Substitutions in a nanobody against Trichinella CDGSH iron-sulfur domain-containing protein 1

The target, Trichinella CDGSH iron-sulfur domain-containing protein 1 (possibly a single domain of it): MPTFMDIARDFFIFVVGTCTGYLISKSTELGSKKEQLVNLSIEKESAKIVHSVDIEDIGELKAYCRCWRSKSFPFCDGSHTDHNINTGDNVGPLIVKRSP

The starting binder, a nanobody of 119 residues: EVQLVESGGGLVQPGGSLRLSCAASGFTYSDDPESWVRQAPGKGLEWVSYISGDGSYTNYADSVKGRFTISRDNSKNTLYLQMNSLRAEDTASYYCAREDYSRGGKMVWGQGTLVTVSS

A model of the two together, with the target as the first chain:
Amino acid sequence: MPTFMDIARDFFIFVVGTCTGYLISKSTELGSKKEQLVNLSIEKESAKIVHSVDIEDIGELKAYCRCWRSKSFPFCDGSHTDHNINTGDNVGPLIVKRSP
Amino acid sequence: EVQLVESGGGLVQPGGSLRLSCAASGFTYSDDPESWVRQAPGKGLEWVSYISGDGSYTNYADSVKGRFTISRDNSKNTLYLQMNSLRAEDTASYYCAREDYSRGGKMVWGQGTLVTVSS
């Protein structure tokens, strides 16, 4: 016949296993949700990130970030190059220029 | 034809300084952005620094920040890397790279210049 200690042990093992499984599942979901975000770190205190540029402020050529890694966002700071080298990706900036 | 030629590499003791130069020729735009990328013996490529075409934006890898300074002189078509407080870990071949915007941002590479930091 099972003793009280046998039943208590089995219940404890069940609870620990359930909690462990839940925490692992939550960690996996959190990682997945982060992978769905395009903007991981830039101005997260703002509700939406919008930048505007007057045409007169674009001298001969300006490069705008499309990798969402620039520390000078919205301007390109070369972060796409480091990202591409490390990952094999092919992202690059938006180039806005006056015709010669 | 477009060309990048690095110079200024050599042997230096730890704590020493070097200035690398990269002469550009044949490019349509004078203000394509440029980078320094290095490769230590037996290792992969490591991005070191970036400068925008007009020089207004610079960026550095954490491993060199505060020790290296990128600059450019567009009137001379020359890119520079000032390297101070050199360490053994900085031993590498240093390449300049330029994003040729007249050709869709195609990366153009120099031949490299070797920097050896050793006692």

The site lay around the target's CDGSH motif, Cys76 to His80. It took in strand residues Leu61, Ala63 and Ile95, loop residues Glu60, Lys71, Ser72, Phe75 to Gly78 and Pro93, and helical residues Ser79 to Asp82 and Ile85. Numbering runs sequentially along each chain, without an antibody scheme. All structures and binding outcomes here are computer predictions, not measurements.

The first design changed the binder's Tyr57 to Arg in CDR2 and Tyr101 to Arg in CDR3, and it was predicted to bind more weakly than the start. Two aromatic rings gave way to flexible, positive side chains. The model could not place either binder reliably on the target, so no contacts explained the result, and the start remained the best design so far.

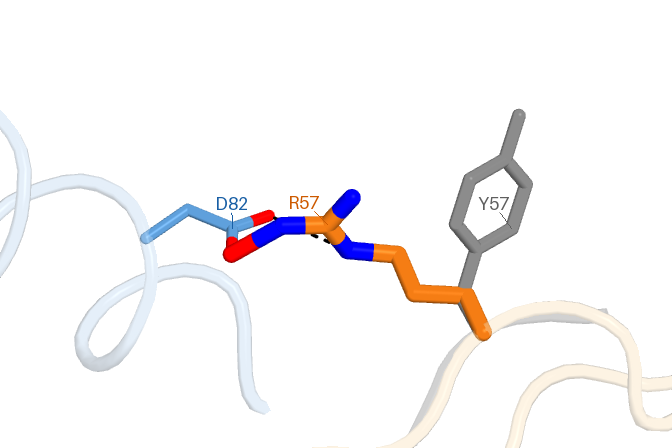
Tyr57 to Arg near target Asp82, with the old binder laid onto the new pose, the old side chain gray, the new one orange and target residues blue. In every panel, a dashed line is a polar contact in that particular model; some don't hold up in repeat predictions, and the text doesn't count them.

Glu99 to Gly, in CDR3, had a negative predicted effect. It removed an acidic side chain and allowed the backbone more freedom. Either might have mattered, but the binder's position was uncertain before and after. Glu99 was kept.

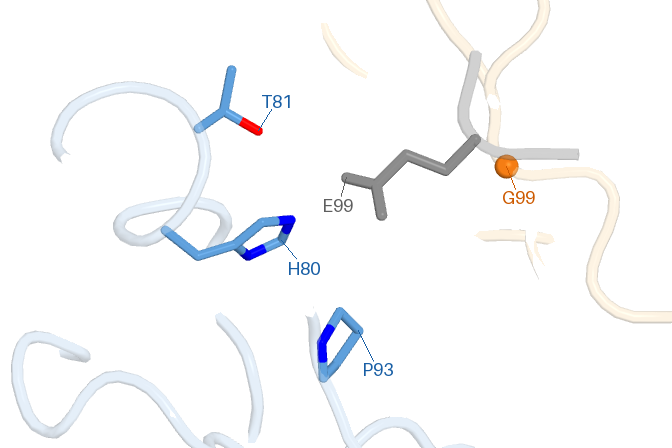
Glu99 to Gly, with target His80, Thr81 and Pro93.

With Tyr57 to Trp, predicted affinity stayed about the same. This CDR2 position remained aromatic, and the larger ring brought no apparent benefit or dependable binding geometry. The substitution was not adopted.

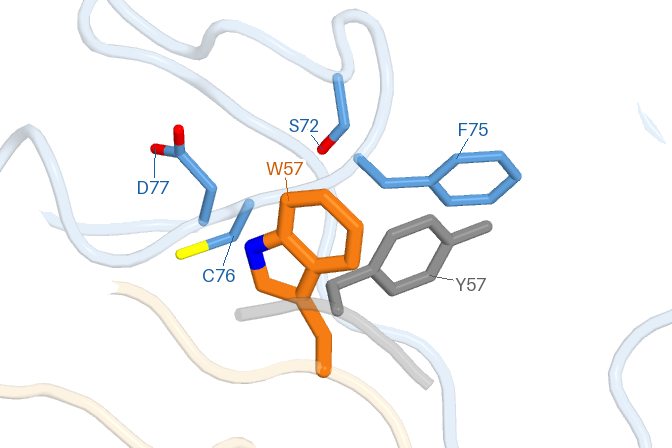
Tyr57 to Trp, with target Ser72, Phe75, Cys76 and Asp77.

Tyr29 to Lys in CDR1, together with Tyr101 to Ser in CDR3, made binding less likely, by the model. The pair traded two broad rings for a charged chain and a small polar group. With the complex still unresolved, the loss could not be traced to a contact or to either substitution, and both were dropped.

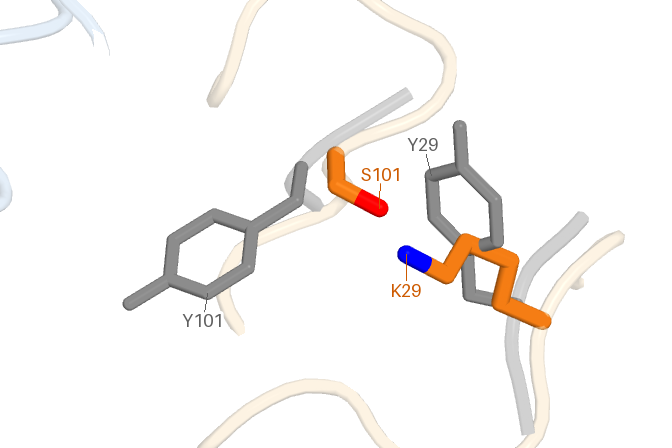
Tyr29 to Lys and Tyr101 to Ser, with the old binder laid onto the new pose and no target residue near enough to draw.

Tyr50 to His, in CDR2, left predicted binding essentially unchanged. A smaller, more polar ring made little difference in a binder that still had no settled position on the target. Tyr50 stayed.

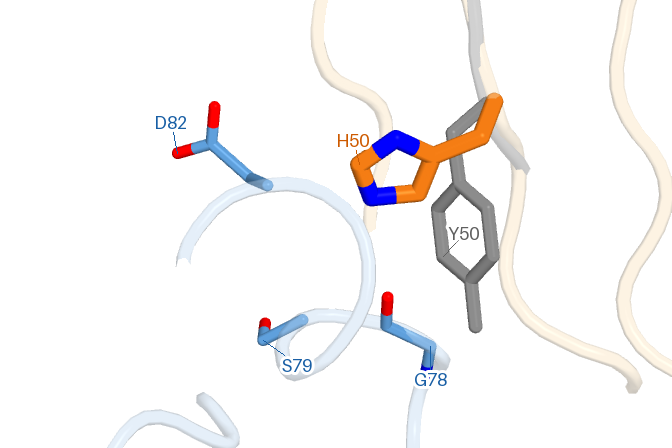
Tyr50 to His, with the old binder laid onto the new pose, beside target Gly78, Ser79 and Asp82.

Predicted affinity fell with Asp54 to Trp. This replaced a small acid in CDR2 with a bulky, largely nonpolar ring. Neither version gave trustworthy contacts, so the cause remained open, and Asp54 was retained.

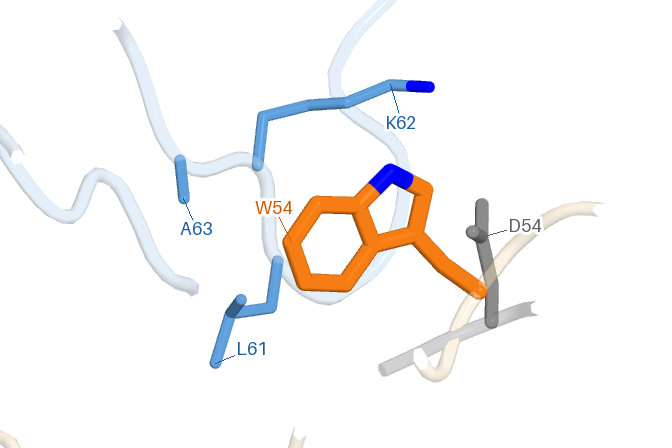
Asp54 to Trp, with target Leu61, Lys62 and Ala63.

The design combining Asn59 to Tyr in CDR2 with Tyr101 to Val in CDR3 was predicted to bind more weakly. It enlarged a polar residue in one loop and shrank an aromatic residue in the other. No reliable complex emerged to separate their effects, and the start was still the best design so far.

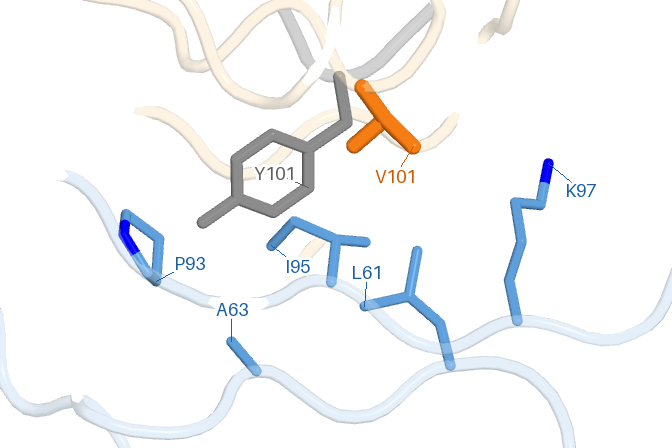
Tyr101 to Val, with target Leu61, Ala63, Pro93, Ile95 and Lys97.

Ser35 to Asn in CDR1 and Tyr57 to Phe in CDR2 had a positive predicted effect. The binder now took up a defined position, with Asn35 against target Thr81 and Phe57 against target Ser72 and Phe75. Losing the hydroxyl may have suited a ring lying beside another phenylalanine, while Asn reached further than Ser. Neither substitution was tested alone, so the credit belonged to the pair. Both were carried forward in the new best design so far.

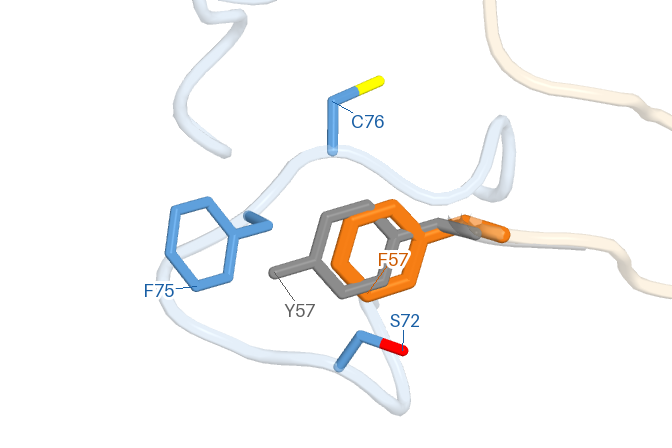
Tyr57 to Phe, with target Ser72, Phe75 and Cys76.

Tyr29 to Phe in CDR1, with Glu99 to Gln in CDR3, lowered predicted affinity. Tyr29 had only grazed target Lys97, whereas Glu99 had hydrogen bonded to target His80 and Thr81. Afterwards the binder could no longer be placed with confidence. Gln is about the size of Glu but lacks its charge and turns an acceptor into a donor, which may have upset those bonds, although Phe29 could also have contributed. Neither was kept.

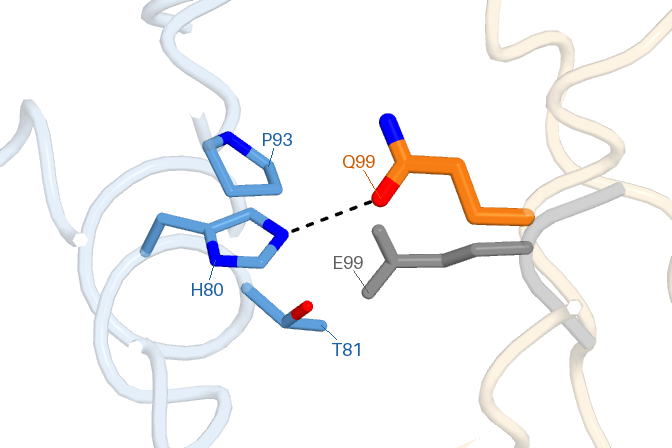
Glu99 to Gln, with target His80, Thr81 and Pro93.

With Gly53 to Tyr, in CDR2, the binder was predicted to bind more tightly. Gly53 had made no consistent contact, while the new ring rested against target Leu61, and the binder's Asp31 came to touch the same leucine. The likely gain was coverage of a nonpolar side chain that glycine could not reach. This became the best design so far.

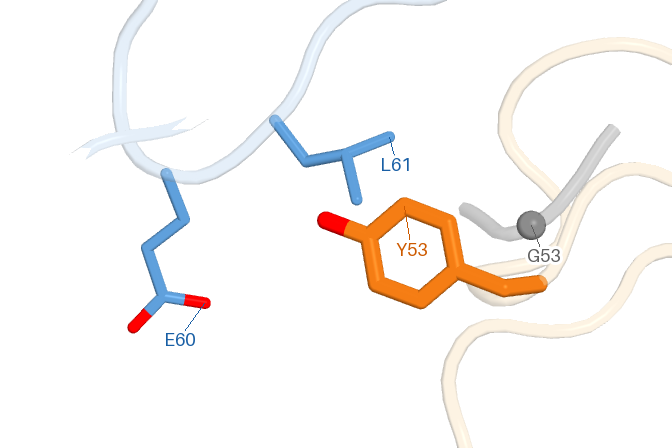
Gly53 to Tyr, with target Glu60 and Leu61.

Predicted affinity fell sharply with Tyr50 to Leu in CDR2 and Tyr101 to Met in CDR3. Leu50 still met target Asp77 and Gly78, and Met101 touched target Ala63 and Pro93 as well as Ile95, which Tyr101 had contacted. The binder shifted, however. Its Tyr29 now lay against target Leu61 and hydrogen bonded to that residue's backbone, and its Pro33 reached target Gly78. Meanwhile its Asp31 and Tyr53 left Leu61, and its framework Trp47 left target Thr81. The new contacts apparently did not make up for the arrangement that was lost, and both tyrosines were retained.

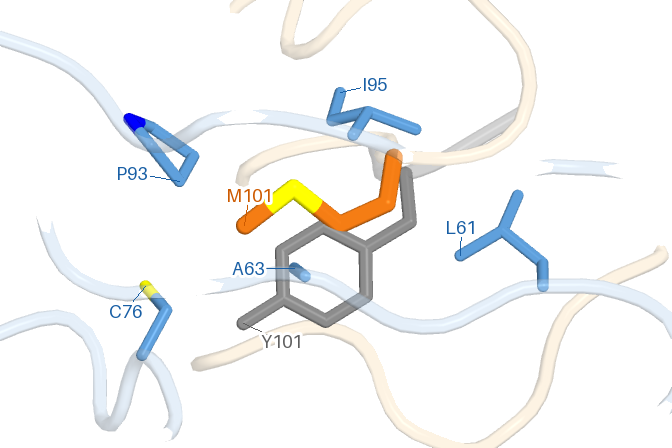
Tyr101 to Met, with the old binder laid onto the new pose, beside target Leu61, Ala63, Cys76, Pro93 and Ile95.

Asn35 to His in CDR1, paired with Tyr50 to Leu in CDR2, made the binder far less likely to bind, by the model. Asn35 had touched target Thr81 and Tyr50 had covered target Asp77 and Gly78, but the new design had no dependable placement. A flat ring may fit over the exposed backbone at a glycine better than branched Leu does. Leu50 never appeared alone, though, and the bulkier His35 may have shared the cost. Both were discarded.

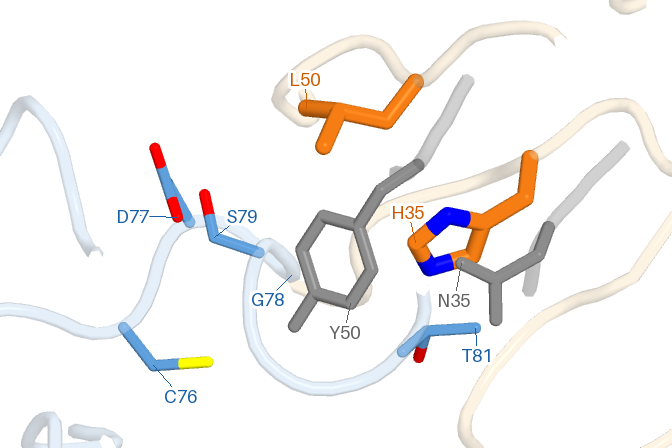
Asn35 to His and Tyr50 to Leu, with target Cys76, Asp77, Gly78, Ser79 and Thr81.

Tyr101 to Leu, in CDR3, was predicted to weaken binding. Tyr101 had leaned on target Ile95, whereas Leu101 held no lasting contact. The binder's Asp31 also lost touch with target Leu61, and its Glu99 no longer lay snugly against target His80. Nonpolar character alone seemed insufficient here, and the ring's reach and shape may have helped seat the neighboring residues. Tyr101 stayed.

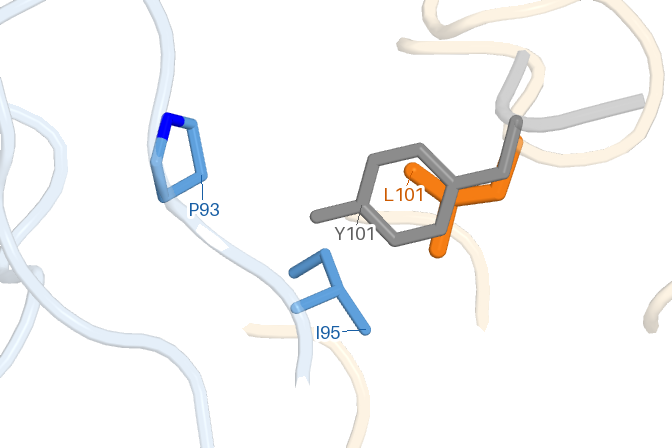
Tyr101 to Leu, with target Pro93 and Ile95.

The predicted effect of Asn35 to Asp in CDR1 and Tyr53 to Asp in CDR2 was strongly negative. The new residues kept their predecessors' contacts with target Thr81 and Leu61, respectively. The binder's Tyr50 even gained target Cys76, and its Asp54 formed a salt bridge with target Lys62, so the contacts alone did not explain the drop. Plausibly, carboxylates were costly to bury, especially against a leucine beside the target's acidic Glu60. The pair was not carried forward.

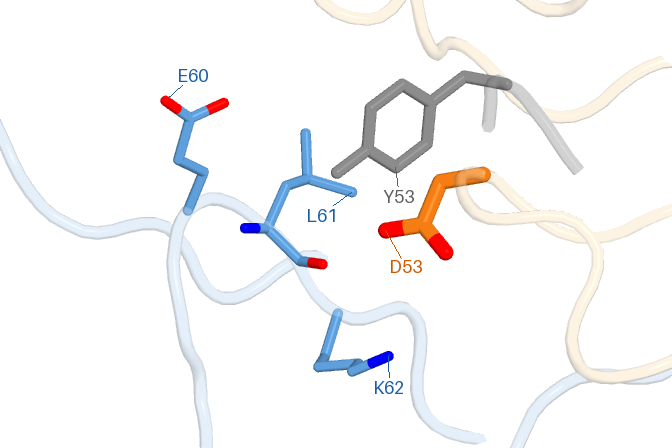
Tyr53 to Asp, with target Glu60, Leu61 and Lys62.

After Glu99 to His, in CDR3, the binder was predicted to bind much more weakly. Glu99 had sat against target His80 and hydrogen bonded to it and to Thr81, and with His99 the model lost any clear view of the complex. Taken with the Gly and Gln designs, this suggested that the position needed a carboxylate and that polarity alone would not do. Glu99 was kept.

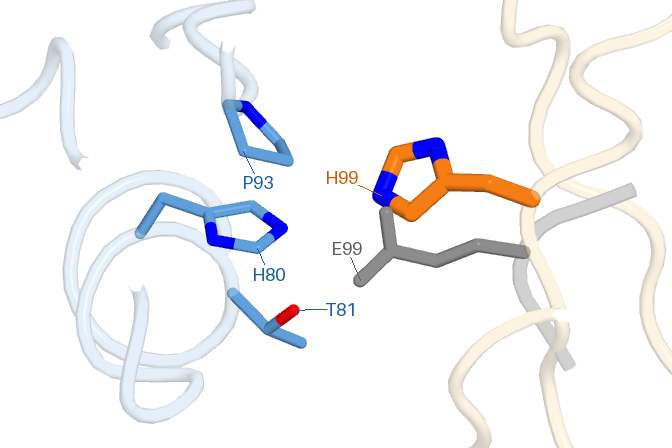
Glu99 to His, with target His80, Thr81 and Pro93.

Tyr101 to Lys caused a large fall in predicted affinity. The CDR3 ring that had met target Ile95 became a flexible, charged chain, and the binder's position turned uncertain. A charge probably suited this nonpolar surface poorly, adding to the loss of ring shape already seen with Leu. The best design so far was unchanged.

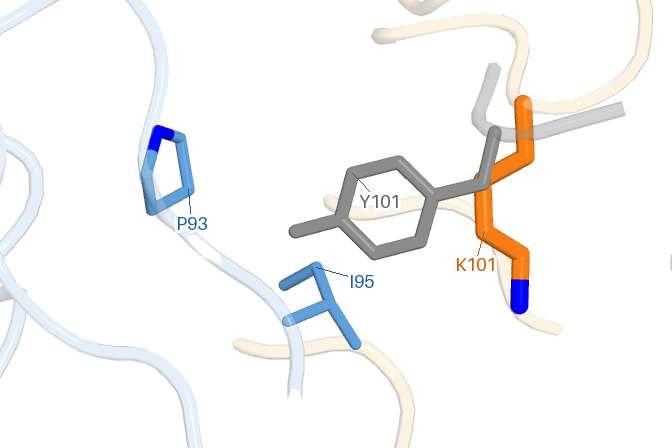
Tyr101 to Lys, with target Pro93 and Ile95.

A design with Tyr50 to Trp in CDR2 and Glu99 to Phe in CDR3 was much less likely to bind, by the model. No reliable interface replaced the contacts of Tyr50 with target Asp77 and Gly78 or those of Glu99 with target His80 and Thr81. The Phe side chain cannot make glutamate's hydrogen bonds, which might have been enough to explain the loss, so the design said little about Trp50 itself. Neither was adopted.

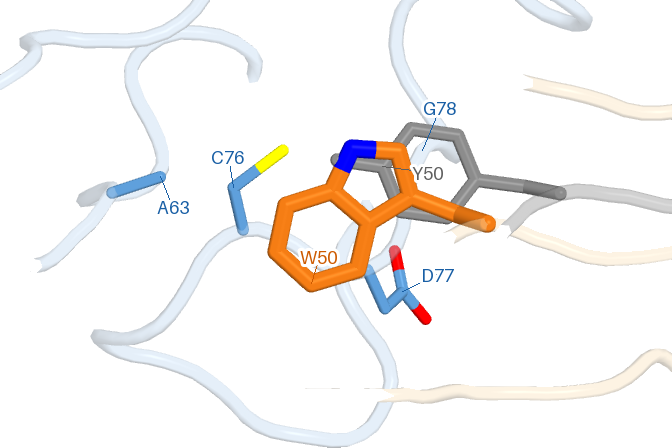
Tyr50 to Trp, with target Ala63, Cys76, Asp77 and Gly78.

Predicted affinity rose with Asp31 to Thr, in CDR1. Asp31 had touched target Leu61 and formed a salt bridge with target Lys97. Thr31 gave up the bridge but lay against both target Glu60 and Leu61. The binder's Tyr101 also reached Leu61, while its Asn35 lost contact with target Thr81. A neutral side chain with a methyl group probably suited the leucine and its acidic neighbor well enough to outweigh the lost ion pair. Thr31 was carried forward.

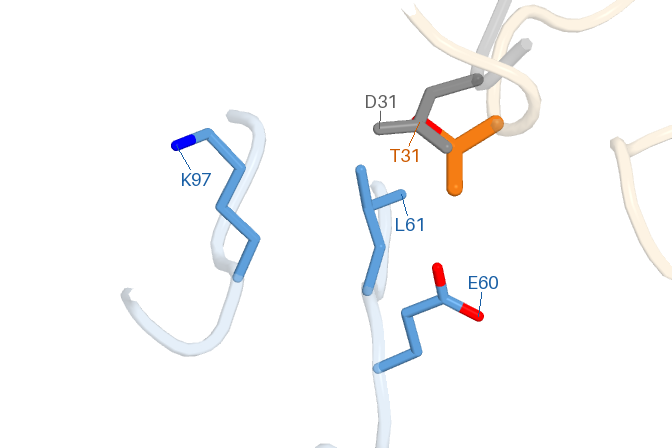
Asp31 to Thr, with target Glu60, Leu61 and Lys97.

That design was the best overall, combining Asp31 to Thr, Ser35 to Asn, Gly53 to Tyr and Tyr57 to Phe. It was predicted to bind far more tightly than the start, although confidence in its interface was only moderate.

Its sequence: EVQLVESGGGLVQPGGSLRLSCAASGFTYSTDPENWVRQAPGKGLEWVSYISYDGSFTNYADSVKGRFTISRDNSKNTLYLQMNSLRAEDTASYYCAREDYSRGGKMVWGQGTLVTVSS

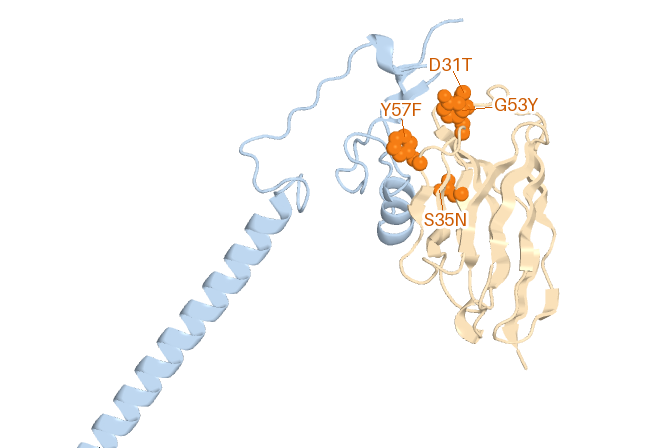
The whole final complex, with the target pale blue, the binder pale orange and side chains that differ from the start as orange spheres.

The predictions favored a binder that covered the target's nonpolar strand residues and met its CDGSH motif with well-matched polar groups. Around target Leu61, they favored a small neutral residue at binder position 31 and aromatic rings at 53 and 101, as in Thr31, Tyr53 and Tyr101. The first two also met target Glu60, and the last reached target Ile95. At the motif they favored Glu99, hydrogen bonded to target His80 and Thr81.

The modelled interface also relied on binder Tyr50 over target Asp77 and Gly78, and on Asn59, hydrogen bonded to target Ser79 and to Asp77, including its backbone. Binder Phe57 supplied a nonpolar ring against target Ser72 and Phe75, though its benefit was seen only alongside Asn35. In the framework, Trp47 met target Thr81 and Asp82, and Val37 met target Ile85, but neither was varied.

The predictions weighed most clearly against replacing binder Glu99 or exchanging Tyr101 for an aliphatic or charged side chain. They also disfavored acidic side chains facing target Glu60 and Leu61, Trp at binder position 54 and, on the evidence of paired substitutions only, Leu at position 50. An extra contact or salt bridge did not by itself mean tighter predicted binding.